# A nanobody interface with a ZPR1-type zinc finger protein

The target was a zinc finger ZPR1-type domain-containing protein from Thermoplasmata.

Target sequence: MYSWRKIRKMLKDKDLDTLKGILSGKEIMVCPRCGGHLTLVYLPPRYTGYRAVYDTYLECNKCNFRIRVSSYTVYGAVRDFDEDTIEISTWSEMGSRETRRFYHVLDQALLKKLKEREDLVEFLVVNDTVLVVIG

Starting nanobody, numbered sequentially rather than by an antibody scheme: DVQLQASGGGSVQAGGSLRLSCVASQNLSSGAPMGWYRQVPGSQRERVALIWDDRTRYAGSVEGRFTISRDNAKNSIYLQMNNLKPEDSAVYYCRAFARKSYWGQGTQVTVSS

Predicted starting complex, target first:
Amino acid sequence: MYSWRKIRKMLKDKDLDTLKGILSGKEIMVCPRCGGHLTLVYLPPRYTGYRAVYDTYLECNKCNFRIRVSSYTVYGAVRDFDEDTIEISTWSEMGSRETRRFYHVLDQALLKKLKEREDLVEFLVVNDTVLVVIG
Amino acid sequence: DVQLQASGGGSVQAGGSLRLSCVASQNLSSGAPMGWYRQVPGSQRERVALIWDDRTRYAGSVEGRFTISRDNAKNSIYLQMNNLKPEDSAVYYCRAFARKSYWGQGTQVTVSS
Repeated sequence: MYSWRKIRKMLKDKDLDTLKGILSGKEIMVCPRCGGHLTLVYLPPRYTGYRAVYDTYLECNKCNFRIRVSSYTVYGAVRDFDEDTIEISTWSEMGSRETRRFYHVLDQALLKKLKEREDLVEFLVVNDTVLVVIG
Repeated sequence: DVQLQASGGGSVQAGGSLRLSCVASQNLSSGAPMGWYRQVPGSQRERVALIWDDRTRYAGSVEGRFTISRDNAKNSIYLQMNNLKPEDSAVYYCRAFARKSYWGQGTQVTVSS
């Protein structure tokens, strides 16, 4: 069994600089099976009933090692951000406006652009950290 | 969970009009985003129109021809589709965004040349 524990610990411990490096390609998360590089991938959505699911994995570039990552999405606009945190203006289950706060590993220039445009986009979230803007 | 029921699809000649309706099972009338997406076989769903708060946005290919509107009293959104083209043929889905994102089952629109 390949341990997801190191990645979960990194997210839990908020080692955001390392995560940022990995997702930008400046740092390498090493495949435990073959020594290749792990990358975050998410598949086109599967539609089940009234929901869409973005199956999310860490996937090796050299072998077939792959581990499922529990994820969800948040739809909203960037309200504010700093180096480590993001505030997203979104909506509650009852349709009222709310602000949700997350850690993030996103590029600052992207966040500035999204905030200035007031774009509504979908964020991929793993363990309270925004990893990717889906669109 | 929010359930969405889309309706109003059908067959029409090019240049014709259709009006799609989508009713939500819960009151989402407080400005939460709702929208219409469409899908042709072999492609991903593409956003056609979005309404939230006092704003609307449209895909470039439908701007000027399609109008999204909301009736808060009926927990519904609508898509008025005018000057329809064969390229508009697709399954149209409504979508609502709350804490989670929900999709309707879709309604087929077929435009004949």

All structures and binding outcomes described here were computed, and none was measured.

## The binder's loops around target Trp91

The first mutant, S30G/D53P, was predicted to be severely damaging relative to the starting nanobody, which served as the reference. In the binder, Ser30 of CDR1 had made no lasting contact, whereas Asp53 of CDR2 had formed a salt bridge with target Arg97. The mutant could not be placed reliably on the target. Proline removed the charge and restricted the backbone, a plausible cause, although a more flexible CDR1 may also have contributed.

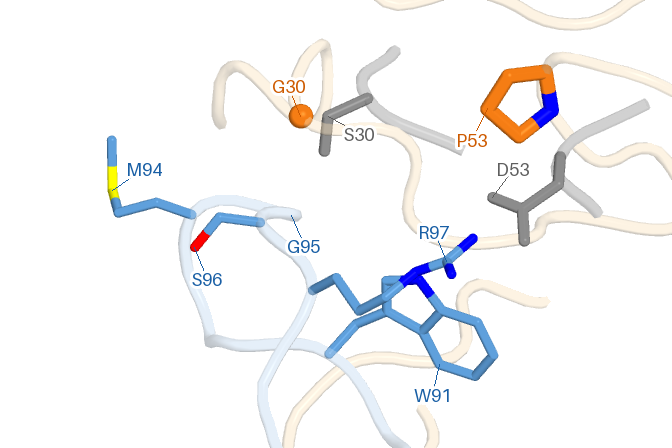
The S30G/D53P changes near target Trp91, Met94, Gly95, Ser96 and Arg97, with old side chains in gray, new ones in orange and target residues in blue. Each close-up shows one of several predicted models, with close polar atoms joined by dashes; the text counts only contacts that most of the models share.

S30R/D53S/R99I was predicted to be damaging. Besides giving up the acid at position 53, it replaced a well-connected CDR3 residue. Binder Arg99 had shared a backbone hydrogen bond with target Trp91, lain against target Ser92 and Glu93, and paired with target Glu98, despite the nearby positive charge of target Arg100. Neither serine nor isoleucine could form a salt bridge, but no dependable complex emerged to show which change mattered most.

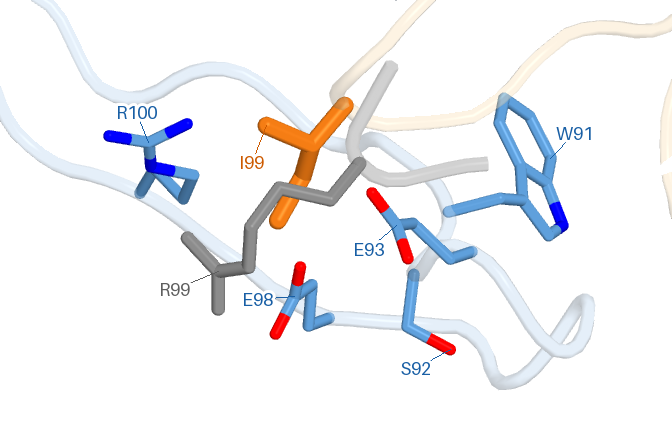
The R99I change beside target Trp91, Ser92, Glu93, Glu98 and Arg100.

For P33W/R95K/F97I, the predicted effect was severely damaging. Binder Pro33 had nestled among target Tyr75, Trp91 and Leu120, binder Phe97 had leaned on the same tyrosine, and binder Arg95 had formed a salt bridge with target Glu122. The mutant's binding mode was uncertain. Tryptophan may have been too large for the space that held proline, though the three changes were not separated.

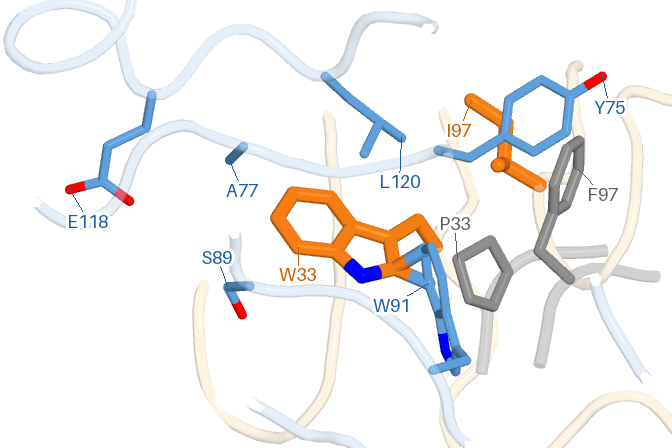
The P33W and F97I changes among target Tyr75, Trp91, Glu118 and Leu120.

## CDR3 along target Glu93

The pair F97L/Y102F was predicted to be damaging. Leucine removed the binder's aromatic ring from beside target Tyr75, while phenylalanine lacked the hydroxyl through which binder Tyr102 had hydrogen-bonded to target Glu93. With no trustworthy placement of the mutant, either of these chemically conservative changes could have been responsible.

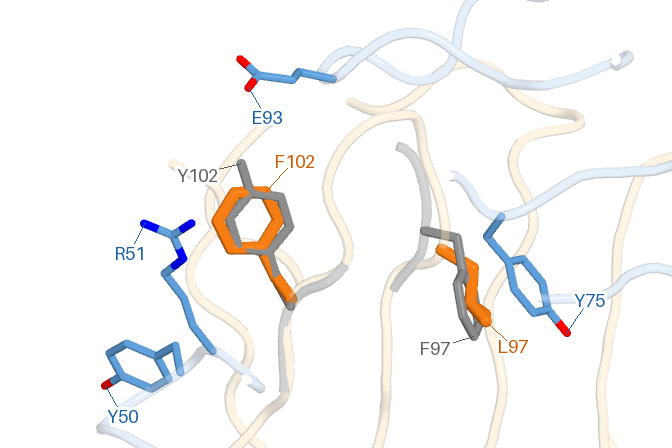
The F97L/Y102F changes with target Tyr50, Arg51, Tyr75 and Glu93.

A98H was predicted to be tolerated, with no clear gain, and was not kept. Binder Ala98 had rested against target Glu93, whereas histidine found no stable partner. The neighbouring Arg99 lost its backbone bond to target Trp91 and its salt bridge to target Glu98, but also escaped the like charge of target Arg100. Elsewhere, binder Gln44 met target Pro44, and binder Arg47 bonded to the backbone of target Leu120. These gains and losses may have roughly cancelled.

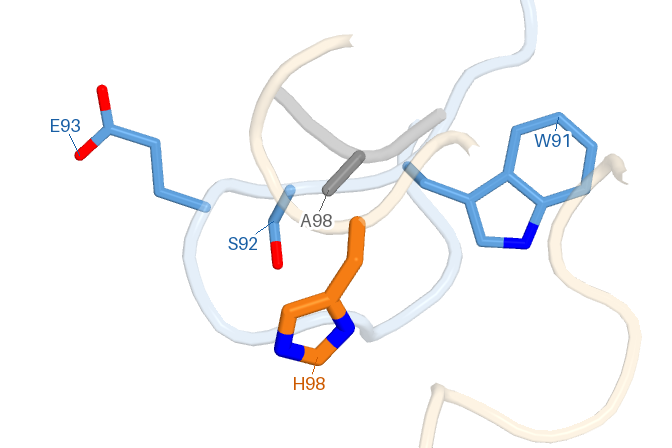
The A98H change beside target Trp91, Ser92 and Glu93.

A damaging effect was predicted for G31I/R99Y/S101A. Binder Gly31 had only grazed target Trp91, and binder Ser101 had been just as marginal against target Tyr50 and Arg51. Arg99 had the most interactions to lose, making its replacement the likeliest cause, but the mutant gave no reliable structure to support that inference.

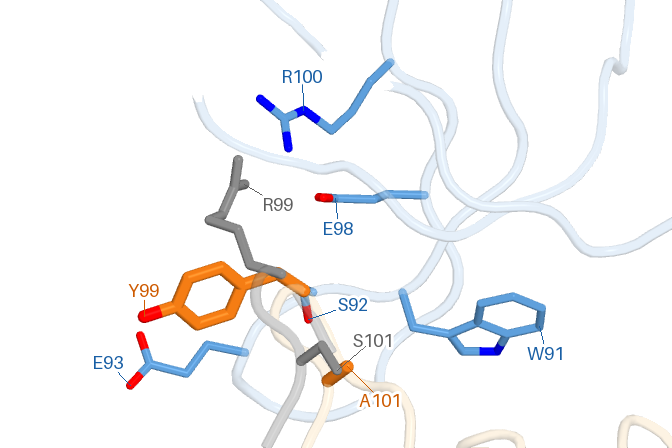
The R99Y and S101A changes near target Trp91, Ser92, Glu93, Glu98 and Arg100.

The single change R99V was predicted to be damaging. Here the cost belonged to binder position 99 alone, although the new contacts could not be established. A short, neutral valine would have relieved any repulsion from target Arg100, but could not pair with target Glu98. Arginine's reach and charge appeared to be worth more than that relief.

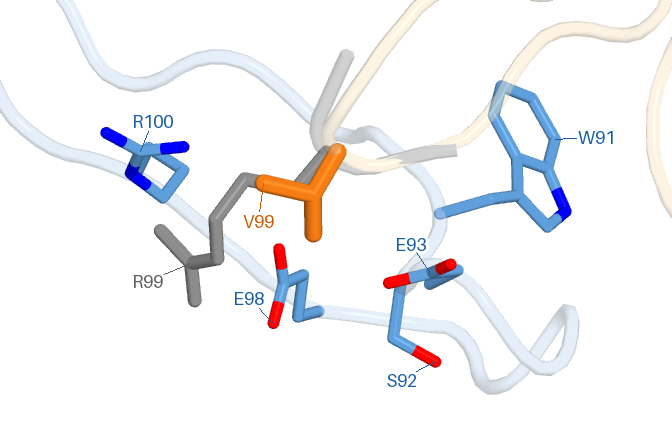
The R99V change with target Trp91, Ser92, Glu93, Glu98 and Arg100.

The prediction for S30D/W52Y/Y102K was severely damaging. Binder Trp52 had covered target Trp91 and Leu120, and tyrosine offered that hydrophobic patch a smaller ring. Lysine replaced the tyrosine bonded to target Glu93 and may have brought positive charge too near target Arg51, while the new aspartate fell at a position without a regular partner. No convincing binding mode was found, so these explanations remained tentative.

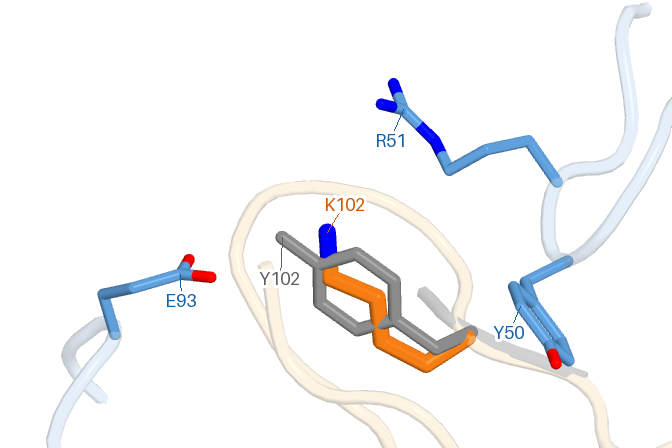
The Y102K change, with the mutant overlaid on the reference's pose, beside target Tyr50, Arg51 and Glu93.

## CDR1 against target Trp91 and Gly95

L28F/A32L was predicted to be tolerated, leaving the reference unchanged. Binder Leu28 had brushed target Glu93 and Met94, and phenylalanine there made no persistent contact. Binder Leu32 kept alanine's contact with target Gly95 and also reached target Trp91. Binder Gln44 met target Pro44 and binder Lys100 gained a backbone hydrogen bond to target Glu93, but binder Pro33 slipped off target Tyr75. The extra hydrophobic bulk was accommodated without an evident net benefit.

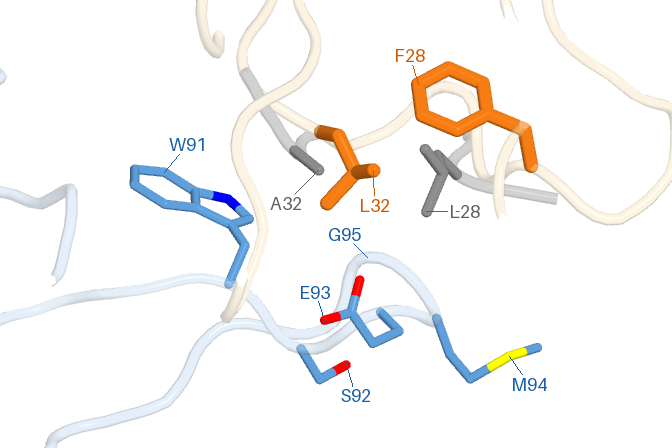
The L28F/A32L changes along target Trp91, Ser92, Glu93, Met94 and Gly95.

P33F/Y102I was predicted to be severely damaging. Phenylalanine put a large ring where binder Pro33 had fitted among target Tyr75, Trp91 and Leu120, and isoleucine could not reproduce the hydrogen bond from binder Tyr102 to target Glu93. The complex was left poorly defined. Together with the earlier tryptophan, this suggested limited room at position 33, though neither aromatic residue was tested alone.

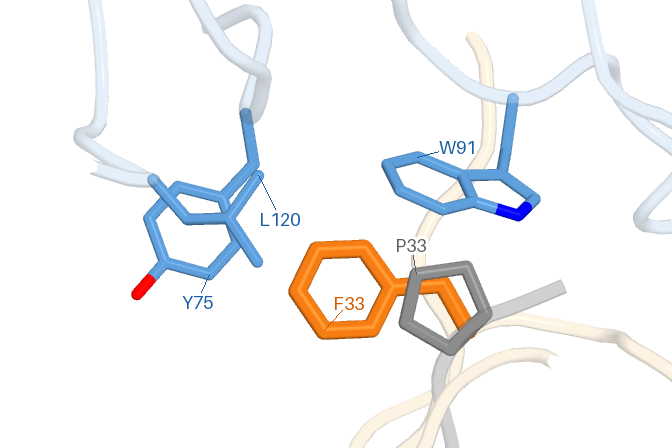
The P33F change among target Tyr75, Trp91 and Leu120.

## The surface around target Arg51 and Tyr75

K100V was predicted to be advantageous and became the reference. Binder Lys100 had lain against target Arg51, bringing two positive charges together. Valine preserved the packing without the charge, so relief of repulsion was the simplest explanation. Elsewhere, binder Arg47 gained a hydrogen bond to the backbone of target Leu120, and binder Pro33 lost touch with target Tyr75. Unlike the adjacent Arg99, the lysine had had no salt bridge to offset its unfavourable neighbour.

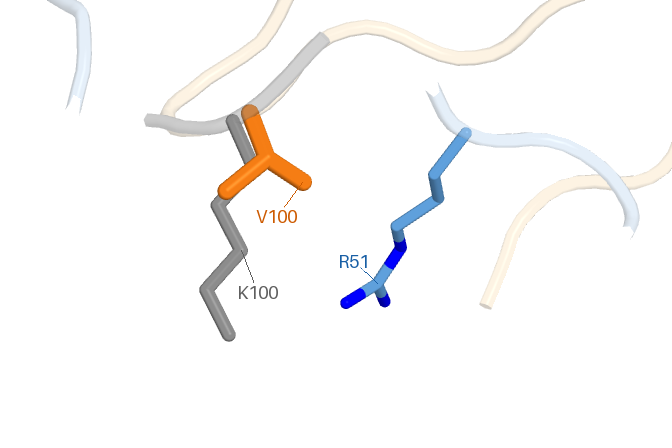
The K100V change beside target Arg51.

Against this new reference, L50N/D53G/F97M was predicted to be damaging. Binder Leu50 had packed against target Leu120, whereas asparagine hydrogen-bonded to target Tyr75, and binder Arg47 lost its own bond to that tyrosine. Glycine abolished the salt bridge to target Arg97, while methionine maintained contact with target Tyr75, now joined by binder Arg95. A backbone bond appeared between binder Gly31 and target Trp91, and another disappeared between binder Arg99 and target Ser92. The new contacts apparently did not repay those surrendered.

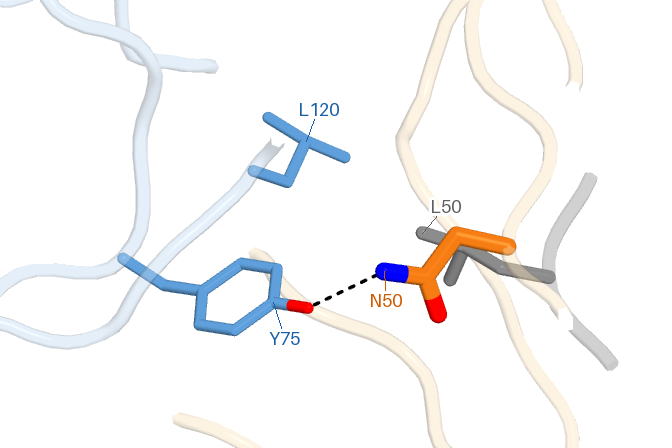
The L50N change with target Tyr75 and Leu120.

An advantageous effect was predicted for F97I/A98L, and both changes joined K100V in the reference. The binder's partners stayed the same: Ile97 lay against target Tyr75, and Leu98 against target Glu93. Around them, binder Arg95 settled onto target Tyr75, binder Gln44 met target Pro44, and the backbone of binder Val100 bonded to target Glu93, although binder Arg99 lost its backbone bond to target Ser92. The aliphatic pair may have seated CDR3 better. F97I had also been part of a severely damaging mutant, a reminder that a combined result need not apply to each change.

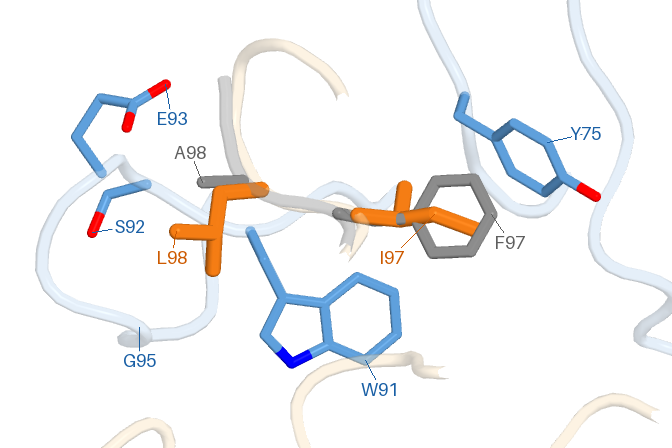
The F97I/A98L changes near target Tyr75, Trp91, Ser92, Glu93 and Gly95.

## The target segment from Trp91 to Arg100

G31N/P33A/R57L was predicted to be advantageous, and all three changes were carried forward. Where glycine had scarcely reached target Trp91, binder Asn31 made a backbone hydrogen bond to it. Binder Ala33 stayed against that tryptophan but left target Leu120. Backbone bonds also formed from binder Ala32 to target Gly95 and from binder Arg99 to target Ser92.

There were losses as well. Binder Leu57 had no partner where arginine had paired with target Asp119, binder Leu50 left target Leu120, and binder Val100 and Tyr102 lost their hydrogen bonds to target Glu93. Closer backbone pairing, perhaps allowed by removing the rigid proline, seemed to outweigh all this, but no single change could be credited.

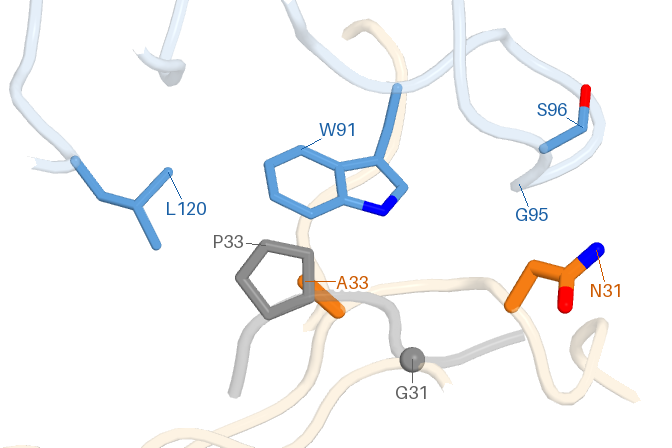
The G31N and P33A changes beside target Trp91, Gly95, Ser96 and Leu120.

For N31W/R95Q/R99Y, the prediction was severely damaging. Binder Trp31 made no lasting contact, and the CDR1 backbone bonds to target Trp91 and Gly95 were lost. Binder Gln95 hydrogen-bonded to target Tyr75 in place of arginine's salt bridge to target Glu122. Binder Tyr99 still touched target Ser92 and Glu93, but without the backbone pairing or the bridge to target Glu98. Target Tyr75 exchanged binder Arg47 for binder Tyr37 and Ser101, and binder Leu50 returned to target Leu120. This rearrangement was apparently a poor substitute for the backbone bonds and charge pairs.

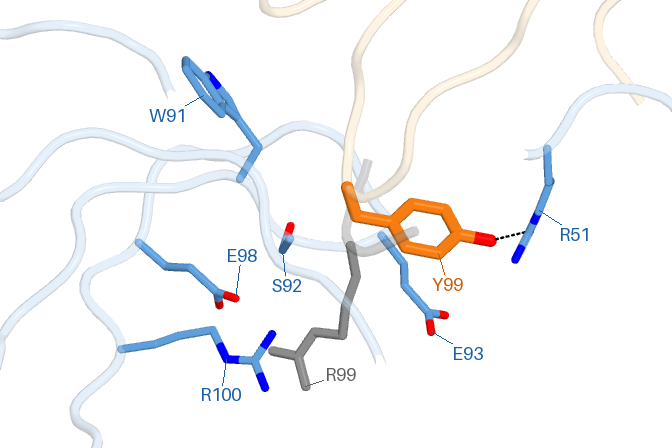
The R99Y change with target Arg51, Trp91, Ser92, Glu93, Glu98 and Arg100.

On its own, R99I was predicted to be severely damaging. Binder Arg99 had paired with the backbone of target Trp91 and Ser92, packed against target Glu93 and Arg100, and bridged to target Glu98. Isoleucine retained only the contact with target Glu93. A side-chain change had thus removed main-chain bonds too, suggesting that arginine helped hold CDR3 in register with the target strand.

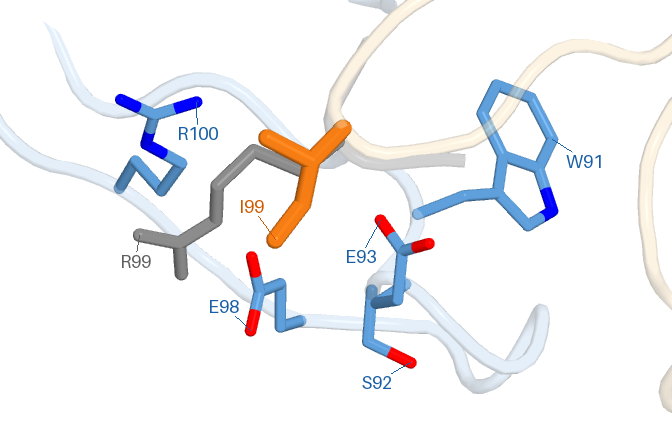
The R99I change among target Trp91, Ser92, Glu93, Glu98 and Arg100.

## The interface as a whole

The best design carried G31N/P33A/R57L/F97I/A98L/K100V. It was predicted to be strongly advantageous over the starting nanobody, with moderate confidence in the modelled interface.

Final sequence: DVQLQASGGGSVQAGGSLRLSCVASQNLSSNAAMGWYRQVPGSQRERVALIWDDRTLYAGSVEGRFTISRDNAKNSIYLQMNNLKPEDSAVYYCRAILRVSYWGQGTQVTVSS

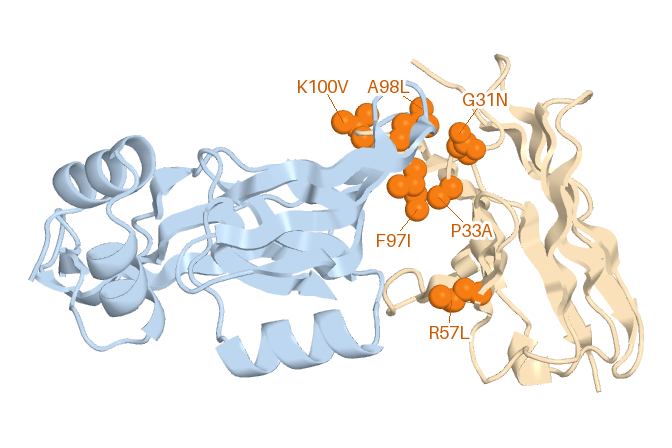
The whole final complex, with the target in pale blue, the binder in pale orange and side chains that differ from the start as orange spheres.

The predictions favoured a binder that paired its backbone with the target's Trp91 to Gly95 segment, through CDR1 positions 31 and 32 and CDR3 position 99. The clearest side-chain preferences, both supported by single changes, were arginine at 99, within reach of target Glu98, and a neutral valine rather than lysine at 100, against target Arg51. A small residue at 33 with asparagine at 31, and aliphatic residues at 97 and 98, were favoured only as parts of combinations.

The rest of the modelled interface relied on binder Trp52 over target Trp91 and Leu120, binder Arg95 opposite target Glu122, and binder Arg47, Leu50 and Ile97 around target Tyr75. Binder Tyr102 lay against target Arg51, while the untested framework residues Gln44, Arg45 and Trp103 covered target Pro44, Tyr47, Tyr50 and Arg51. The predictions argued against replacing binder Arg99 or placing positive charge beside target Arg51 and, less certainly, against large aromatic residues at binder position 33 or bulky hydrophobic ones at 31.